The target is a putative RelE-like toxin protein from the bacterium Acetobacter, possibly just one domain of it. Toxins of the RelE family are best known for shutting down protein synthesis by cutting messenger RNA. The binder is a nanobody, a single antibody domain of 121 residues that reaches its target mostly through three loops, CDR1, CDR2 and CDR3. Every structure and every outcome below comes from a prediction model, and none of it has been measured at the bench.

The target's sequence: MSLYSVDMLDAAKKELAALPKTENNQIIKRLIKLQHNPHIPALALSGNLAGCYEIKLRTAGIRAVYSVDDGKMTLLVIAIGKRERKQVYKTASDRFNE

The nanobody as it starts out: QVQLQESGGGLVQPGGSLRLSCAASGRTFGVVGASWFRQAPGKEREFVAVAILIADDSFYADSVQGRFTVSRDDAKNTVYLQMNSLKPEDTAVYYCAILELGGFRIRYRYWGQGTQVTVSA

Structure prediction before any mutation:
């Protein structure tokens, strides 16, 4: 079973640190599980974020966007934020397509 | 800066049980999980189980689901692996590893030296 490392963009790390403790821990828990299988079709994004995936914390309305580099065995967290007005996806798209 | 010592390995017959212990000492800042891996002769090291310490949850490889249970004793800084219904294919050196959130990454930074488990008729 392949094991992926989890890296974060500096901006995404700051966004993680700004979450309330419960949501922070839930994102980290999801990332721990994804280290074992980060390619989950149901989480795949499209359009300007094709090749990325999302974590949803439905109760909190929080999303985390990540990409996967199979060559480096790395899951990269690109953006974390509220789903509201799709802001997190625009932020993720700007960071991913730079 | 974190030292890990596994114990509890041994020889057991198929269907038997063992409990492995992983005692941690040293600095534990940033620790988010504690895991068990195993490596059989001639094979790649494989994931067995993780205690997700920050969320009081666990996750298991399919091959051990329902037979193995990971647990912890925070007062003793120790993580356990209860292995039930053991099979010959569970024979391996079992390693404890600490999952750390440090800087910009989550990774297994600290590893124990391993304890041998042999399941033989």
């Amino acid at each position: 079973m392949s094991l992926y490392s989890v890296d974060m963009l500096d901006a995404a790390k700051k966004e993680l640190a700004a979450l309330p403790k419960t949501e922070n821990n839930q994102i980290i828990k999801r990332l721990i599980k994804l280290q074992h299988n980060p390619h989950i079709p149901a989480l795949a994004l499209s359009g300007n974020l094709a090749g990325c995936y999302e974590i949803k914390l439905r109760t909190a309305g929080i999303r985390a966007v990540y990409s996967v580099d199979d060559g480096k065995m790395t899951l990269l967290v690109i953006a974390i934020g509220k789903r509201e007005r799709k802001q997190v996806y625009k932020t993720a798209s700007d960071r991913f397509n730079e | 800066q974190v030292q890990l010592q596994e114990s509890g390995g041994g020889l057991v017959q198929p269907g038997g049980s063992l409990r492995l212990s992983c005692a941690a000492s040293g600095r534990t800042f940033g620790v988010v999980g504690a895991s068990w891996f195993r490596q059989a002769p001639g094979k790649e090291r494989e994931f067995v189980a993780v205690a997700i310490l920050i969320a009081d949850d666990s996750f298991y490889a399919d091959s051990v689901q329902g037979r193995f249970t990971v647990s912890r004793d925070d007062a003793k800084n120790t993580v356990y692996l209860q292995m039930n219904s053991l099979k010959p294919e569970d024979t391996a050196v079992y390693y404890c590893a600490i999952l750390e959130l440090g800087g910009f990454r989550i990774r297994y930074r600290y590893w124990g030296q391993g304890t041998q488990v042999t399941v033989s008729a």

Residue numbers simply count along each chain as shown, so they won't match the usual antibody numbering schemes.

The site on the target has two faces. One is an edge strand, S5 to M8, with M1 and L3 just before it. The other is helical, running from N25 to H36, with K13 on a neighbouring helix. Greasy residues (I28, L31, I32) sit among positive ones (K13, K29, K33), while D7 and D10 add some negative charge.

In the starting pose, the binder's CDR3 lies along the strand: I106 and F104 make backbone hydrogen bonds to the target's V6 and M8, and R105 forms a salt bridge with D7. CDR1 and CDR2 cover the helix, with V32 against I28 and I32, I54 against N25 and I28, and D57 paired with K29 and K33. This is the first incumbent. Each round tries one edit, or a few together, on the incumbent of the moment.

Should I expect V32I/I54T/F104M to boost binding?

No, expect a decline; the incumbent stays. V32 in CDR1 rests on the target's I28 and I32, and the isoleucine that replaces it only grazes I28. In CDR2, T54 keeps the backbone hydrogen bond to N25 but loses the side-chain contact with N25 and I28. In CDR3, M104 holds its backbone pairing with M8 and its contact with D10, but lets go of K13. A likely reason is lost greasy cover over the helix, though three edits moving together can't be told apart.

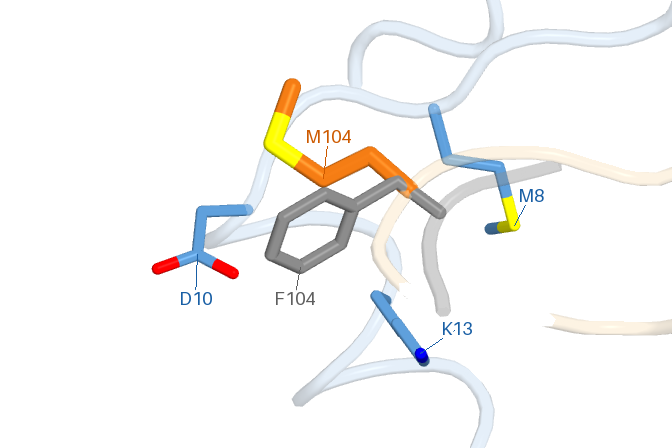
F104M beside the target's M8, D10 and K13, with the old side chain in gray, the new one in orange and the target's residues in blue. In every panel, a dashed line is a polar contact in that particular model; a bond that most other predictions lack is treated as absent in the text.

I'm worried I54Q/G103F/F104P might wreck binding. Should I be?

Yes, binding is predicted to worsen, and by a lot, so the incumbent is unchanged. Q54 keeps the backbone hydrogen bond to N25 but not the contact with N25 and I28. In CDR3, G103 gives up its backbone hydrogen bond to K13 once it becomes phenylalanine. P104 loses the backbone pairing with M8 and merely brushes D7 and K13. Proline has no backbone N–H to offer, which probably hurts in a loop that pairs with a strand, but the round doesn't isolate it.

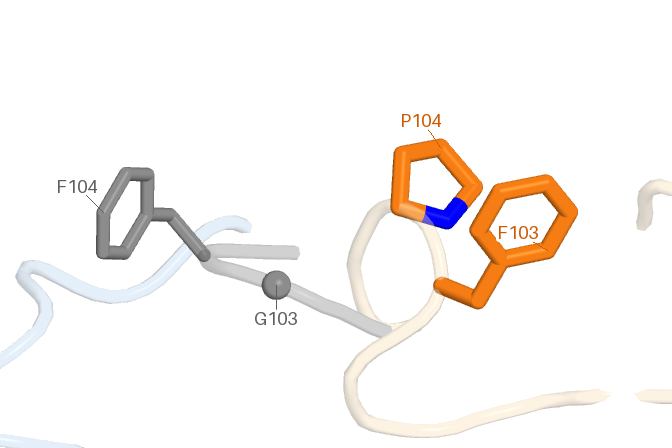
G103F and F104P, with the old binder laid onto the new pose; no target residue is close enough to be drawn.

Is the binding of the binder to the target lower or higher after V32R?

Lower, and far lower by prediction. The incumbent keeps its V32. This is a single edit, so the result belongs to position 32 alone. Valine touches both I28 and I32 on the target's helix; arginine still reaches I28 but loses I32. The likely problem is charge: a positive side chain gains little from two greasy isoleucines, and this helix already carries lysines of its own.

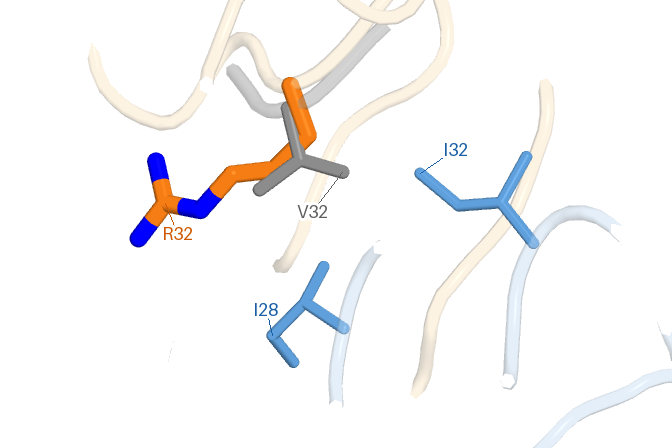
V32R beside the target's I28 and I32.

What's the effect of F104G on binding to the target?

Positive: the model expects better binding, and F104G becomes part of the incumbent. The phenylalanine, in CDR3, lies against the target's D10 and K13. Glycine gives up both contacts but keeps the backbone hydrogen bond to M8. Nearby, I106 gains a backbone hydrogen bond to Q35 and loses its contact with M8. So the design improves while touching less. Perhaps a bulky aromatic ring was a poor match for two charged residues, and the backbone was doing the useful work here.

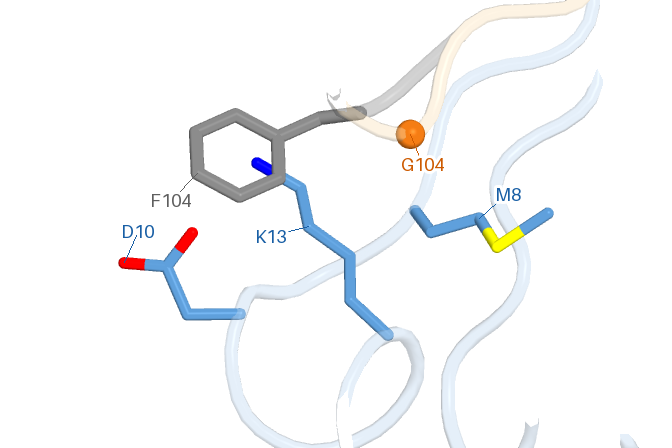
F104G beside the target's M8, D10 and K13.

I am working through a panel of designs and would really appreciate your view: does L99I/L101N/G104N make the binder stick better to the target?

No, predicted binding stays roughly where it was, and the incumbent carries on. All three edits are in CDR3. I99 touches I32 just as leucine did. N101 only skims I28, where L101 had a proper contact. N104 trades the backbone pairing with M8 for a hydrogen bond to K13. Elsewhere, Y108 picks up contact and a hydrogen bond with H36, and I106 reaches I28, while D57 loses its salt bridge with K33 and G103 its hydrogen bond to K13. Gains and losses may simply offset each other.

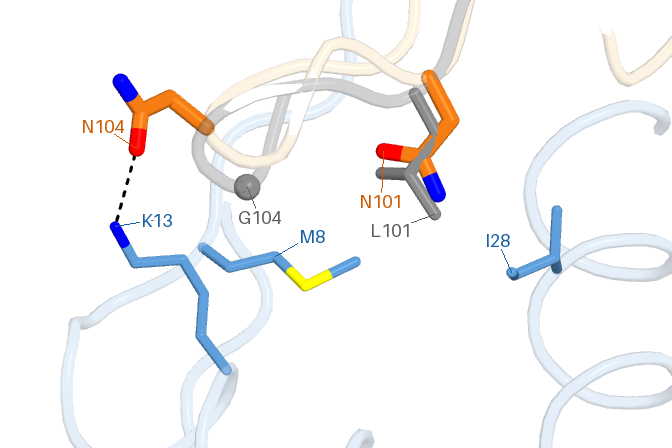
L101N and G104N beside the target's M8, K13 and I28.

Does D57S/G103D sacrifice binding strength?

No, strength is preserved, at least as predicted; the incumbent stays. In CDR2, D57 forms salt bridges with the target's K29 and K33. Serine has no charge to offer them and just grazes K29. In CDR3, D103 keeps the backbone hydrogen bond to K13 that G103 had and adds a salt bridge to the same lysine. One plausible reading is that a negative charge lost at one lysine patch is made up at another, but neither edit is tested alone.

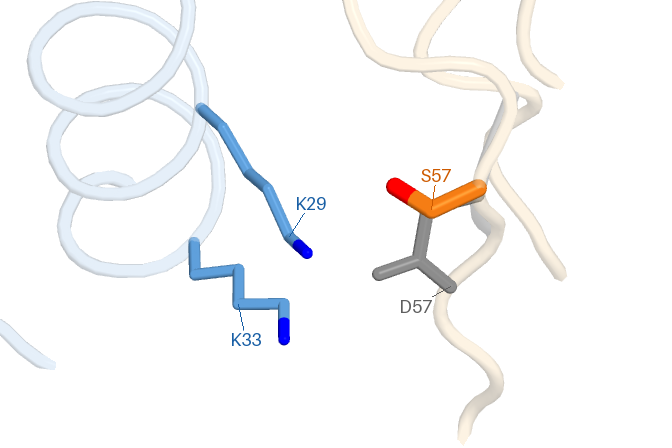
D57S beside the target's K29 and K33.

Should I expect V32L to boost binding?

No, expect a decline. The incumbent holds on to V32. Leucine is as greasy as valine and still touches both I28 and I32, so the direct contacts look intact. The losses are elsewhere in the binder: L101 comes away from I28, and G104 drops its backbone hydrogen bond to M8. Leucine is slightly larger than valine, and that extra bulk may be enough to unsettle the neighbouring loop.

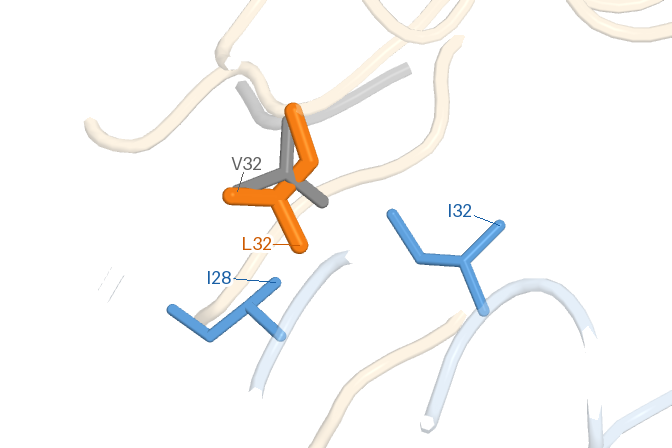
V32L beside the target's I28 and I32.

I'm worried L101F/G104R might wreck binding. Should I be?

No, it seems to leave binding alone, going by the prediction, and the incumbent is kept. What's striking is how much contact is added. F101 spreads over M8, K13, L16 and I28, where L101 met only I28. R104 keeps the backbone pairing with M8, and its side chain adds a hydrogen bond to M8's backbone and salt bridges to D7 and D10. The contacts don't explain why so many additions bring no expected gain.

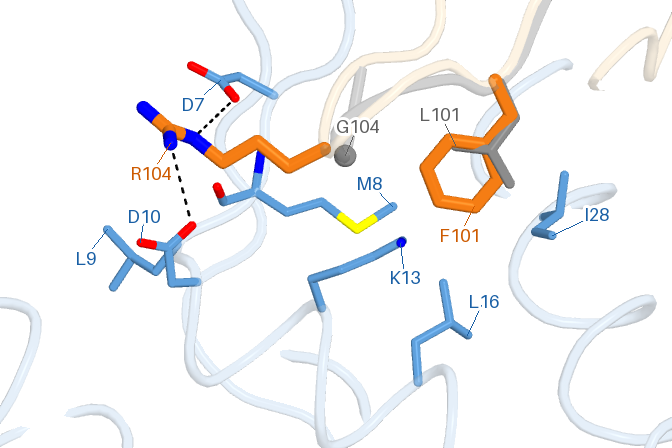
L101F and G104R beside the target's D7, M8, L9, D10, K13, L16 and I28.

Is the binding of the binder to the target lower or higher after I54V/G102L/G103D?

Higher, the model predicts, and all three edits join the incumbent. V54 in CDR2 reproduces what I54 did: a backbone hydrogen bond to N25 and contact with N25 and I28. L102 in CDR3 has no steady contact with the target, and neither did the glycine before it. The visible change is D103, which keeps the backbone hydrogen bond to K13 and adds a salt bridge with it. Opposite charges attract, so D103 is a reasonable suspect, but the round can't assign the credit.

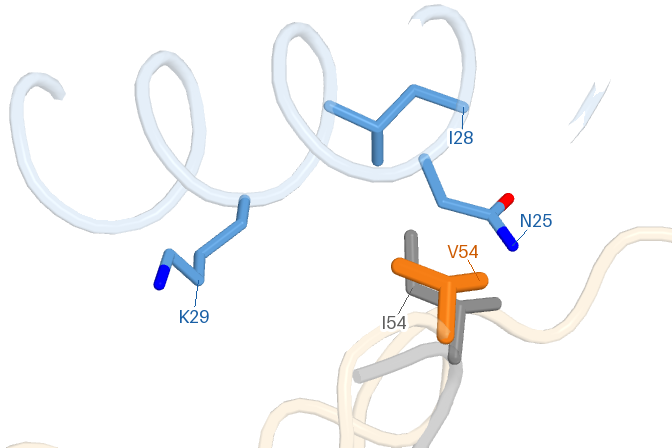
I54V beside the target's N25, I28 and K29.

What's the effect of V54I/G104S on binding to the target?

Negative, and predicted to be strongly so; the incumbent keeps V54 and G104. I54 makes the same contacts as V54, with N25 and I28. S104 keeps the backbone pairing with M8 and even adds side-chain contact there, and I106 touches M8 too. The one recorded loss is D103's backbone hydrogen bond to K13, though its salt bridge remains. That seems too little to account for so large a drop, so the cause stays open.

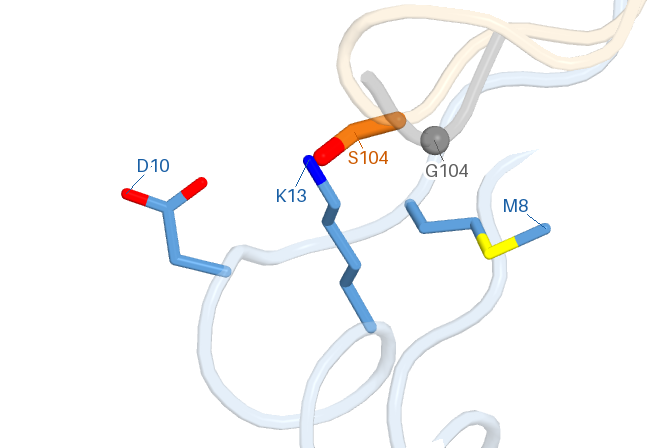
G104S beside the target's M8, D10 and K13.

I am working through a panel of designs and would really appreciate your view: does I106E/Y108N make the binder stick better to the target?

No, it makes predicted binding far worse, and the incumbent stands. In CDR3, I106 pairs backbone to backbone with V6, touches V6 and L31, and makes a backbone hydrogen bond to Q35. Y108 sits against L3. With both changed, the model no longer settles on a placement it trusts, so there are no new contacts to read. A charged glutamate among greasy V6 and L31 is a likely culprit, though Y108N could share the blame.

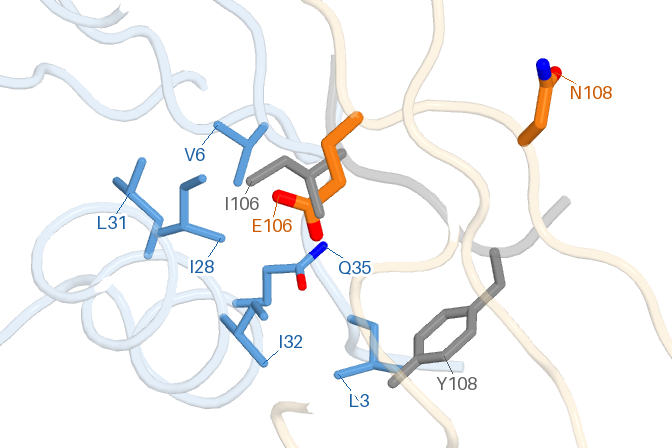
I106E and Y108N, laid onto the earlier design's pose, near the target's L3, V6, I28, L31, I32 and Q35.

Does L99G/R107E sacrifice binding strength?

Yes, some strength is expected to be sacrificed, so the incumbent is retained. L99 in CDR3 rests on the target's I32, and glycine, with no side chain, leaves that isoleucine without its partner. R107 only grazes S5, and E107 does the same despite its opposite charge. F59 in CDR2 gains contact with K33, which evidently isn't enough to compensate. The lost cover on I32 is the clearest change, though the two edits were not separated.

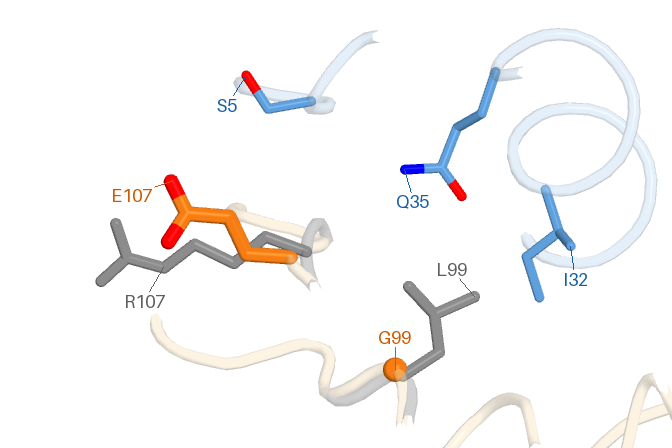
L99G and R107E beside the target's S5, I32 and Q35.

Should I expect G33A to boost binding?

No, expect no change. The incumbent keeps G33. This CDR1 glycine, next door to V32, has no steady contact with the target. Alanine adds a single methyl group, which just reaches I32. So small a touch probably counts for little by itself, but the position does seem to have room for it.

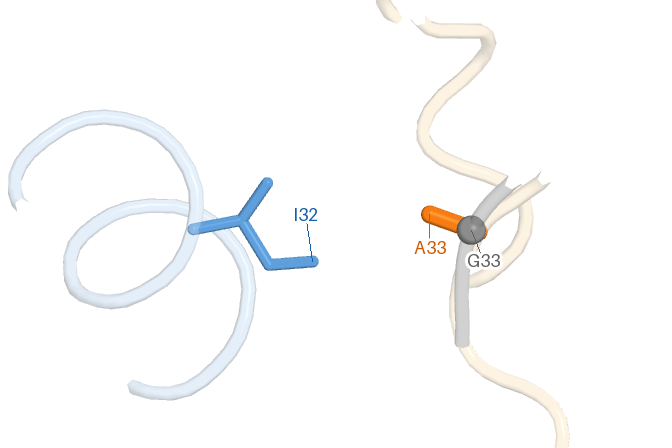
G33A beside the target's I32.

I'm worried L99T/R105E/I106H might wreck binding. Should I be?

Yes, binding is predicted to worsen severely, and the incumbent is untouched. In CDR3, L99 covers I32, R105 forms a salt bridge with D7, and I106 pairs with V6 while touching L31. After the edits the model has no placement it can stand behind, so the new contacts are unknown. R105E puts a negative charge where the partner is already negative, which should repel, but three edits fall together here and none can be singled out.

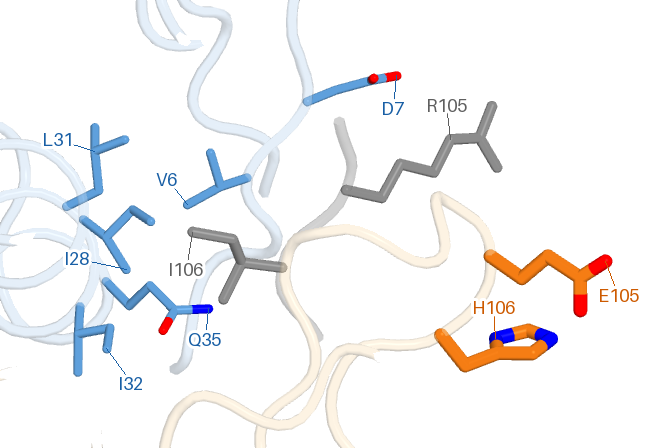
R105E and I106H, laid onto the earlier design's pose, near the target's V6, D7, I28, L31, I32 and Q35.

Is the binding of the binder to the target lower or higher after G104L?

Lower, by prediction, and glycine stays in the incumbent. This is position 104 tested alone again. Leucine keeps the backbone hydrogen bond to M8 and gains contact with D10 and K13, the same two residues F104 used to touch. Meanwhile D103 loses both its backbone hydrogen bond and its salt bridge with K13. A greasy side chain beside charged residues looks like a poor trade for those links.

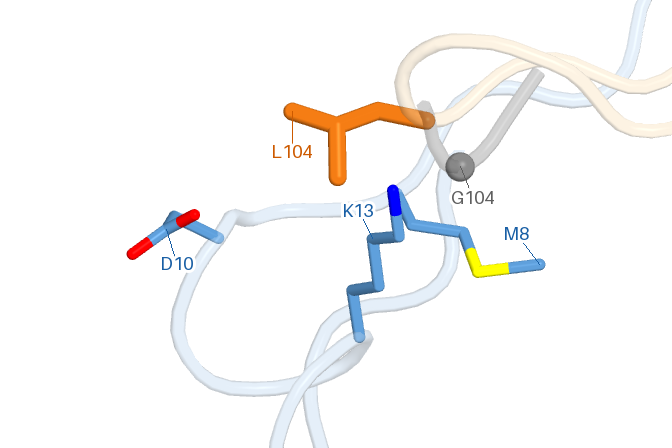
G104L beside the target's M8, D10 and K13.

What's the effect of S58T on binding to the target?

Neutral, as far as the model can tell, and the incumbent continues as it is. S58 in CDR2 lightly grazes K33, and so does T58. Its neighbour F59 gains contact with K33, with no expected benefit. Serine and threonine are both small and polar, differing by one methyl group, so a quiet result at the rim is unsurprising.

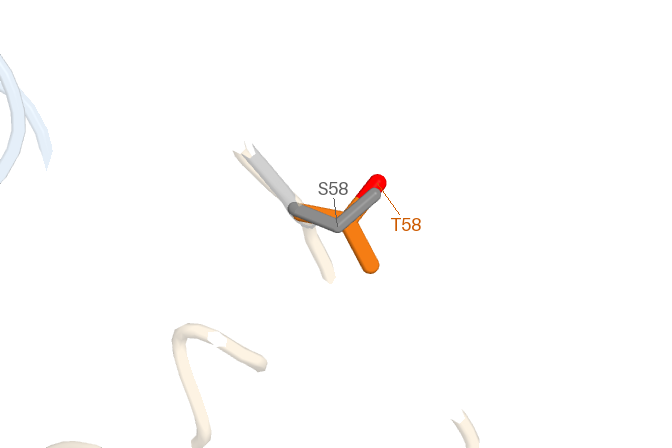
S58T in CDR2; no target residue is close enough to be drawn.

I am working through a panel of designs and would really appreciate your view: does G33A/L99V make the binder stick better to the target?

Yes, it improves predicted binding, and both edits enter the incumbent. A33 now rests properly on I32, while V99, shorter than leucine, only skims I32 and Q35. Y108 gains contact with Q35 and a hydrogen bond to H36, and F59 touches K33. There are costs: I52 leaves K33, D57 loses its salt bridge with K33, and G104 loses its backbone pairing with M8. Perhaps the smaller valine makes room for A33 to settle. G33A alone was neutral, so the gain needs L99V, either by itself or in partnership.

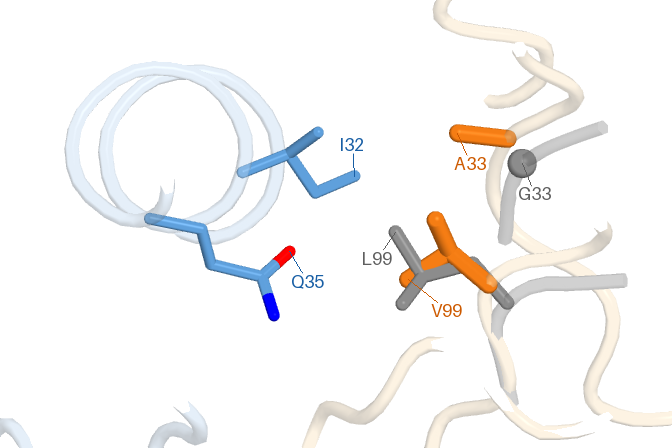
G33A and L99V beside the target's I32 and Q35.

The rounds stop here, and this incumbent is the best design of the set, predicted to bind far better than the start. It carries G33A, I54V, L99V, G102L, G103D and F104G: QVQLQESGGGLVQPGGSLRLSCAASGRTFGVVAASWFRQAPGKEREFVAVAILVADDSFYADSVQGRFTVSRDDAKNTVYLQMNSLKPEDTAVYYCAIVELLDGRIRYRYWGQGTQVTVSA

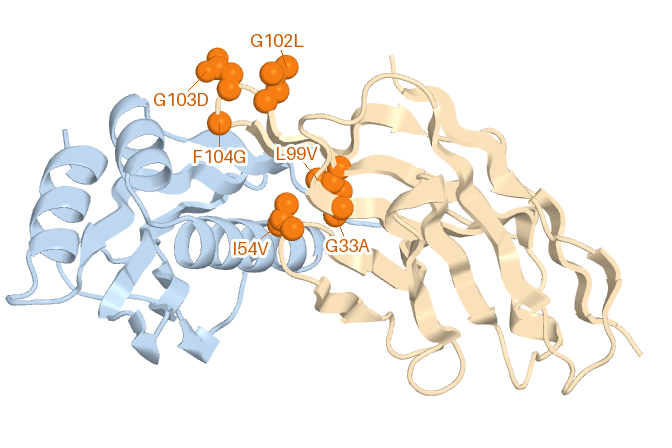
The whole complex, with the target in pale blue, the binder in pale orange and the side chains that differ from the start as orange spheres.

So what does this target want from a binder? The predictions favor small, greasy side chains over the helix. Position 32 wants valine against I28 and I32: arginine and leucine both lose ground there on their own. Position 54 does well with valine near N25 and I28, while the rounds that brought in polar threonine or glutamine fell, always in company. Position 99 seems to need some greasy cover near I32, but not much bulk: valine works alongside A33, and glycine and threonine appear only in losing combinations.

Along the strand, the predictions favor keeping I106, which pairs with V6 and reaches L31, and R105, whose positive charge meets D7. Both rounds that disturb I106 cost the model its pose, though always with other edits present. Y108 is worth keeping too, for its contacts with L3, Q35 and H36.

The target's lysines invite negative charge. D103 pairs with K13 and D57 with K29, although D57S combined with G103D broke even, so D57 may not be essential.

At position 104, glycine is the safest choice. Phenylalanine and leucine are both worse in direct comparison; asparagine and arginine only break even, in combinations; and serine was part of a steep, unexplained drop. Avoid greasy bulk there, avoid charge at 32, and don't count on extra contacts to bring tighter predicted binding.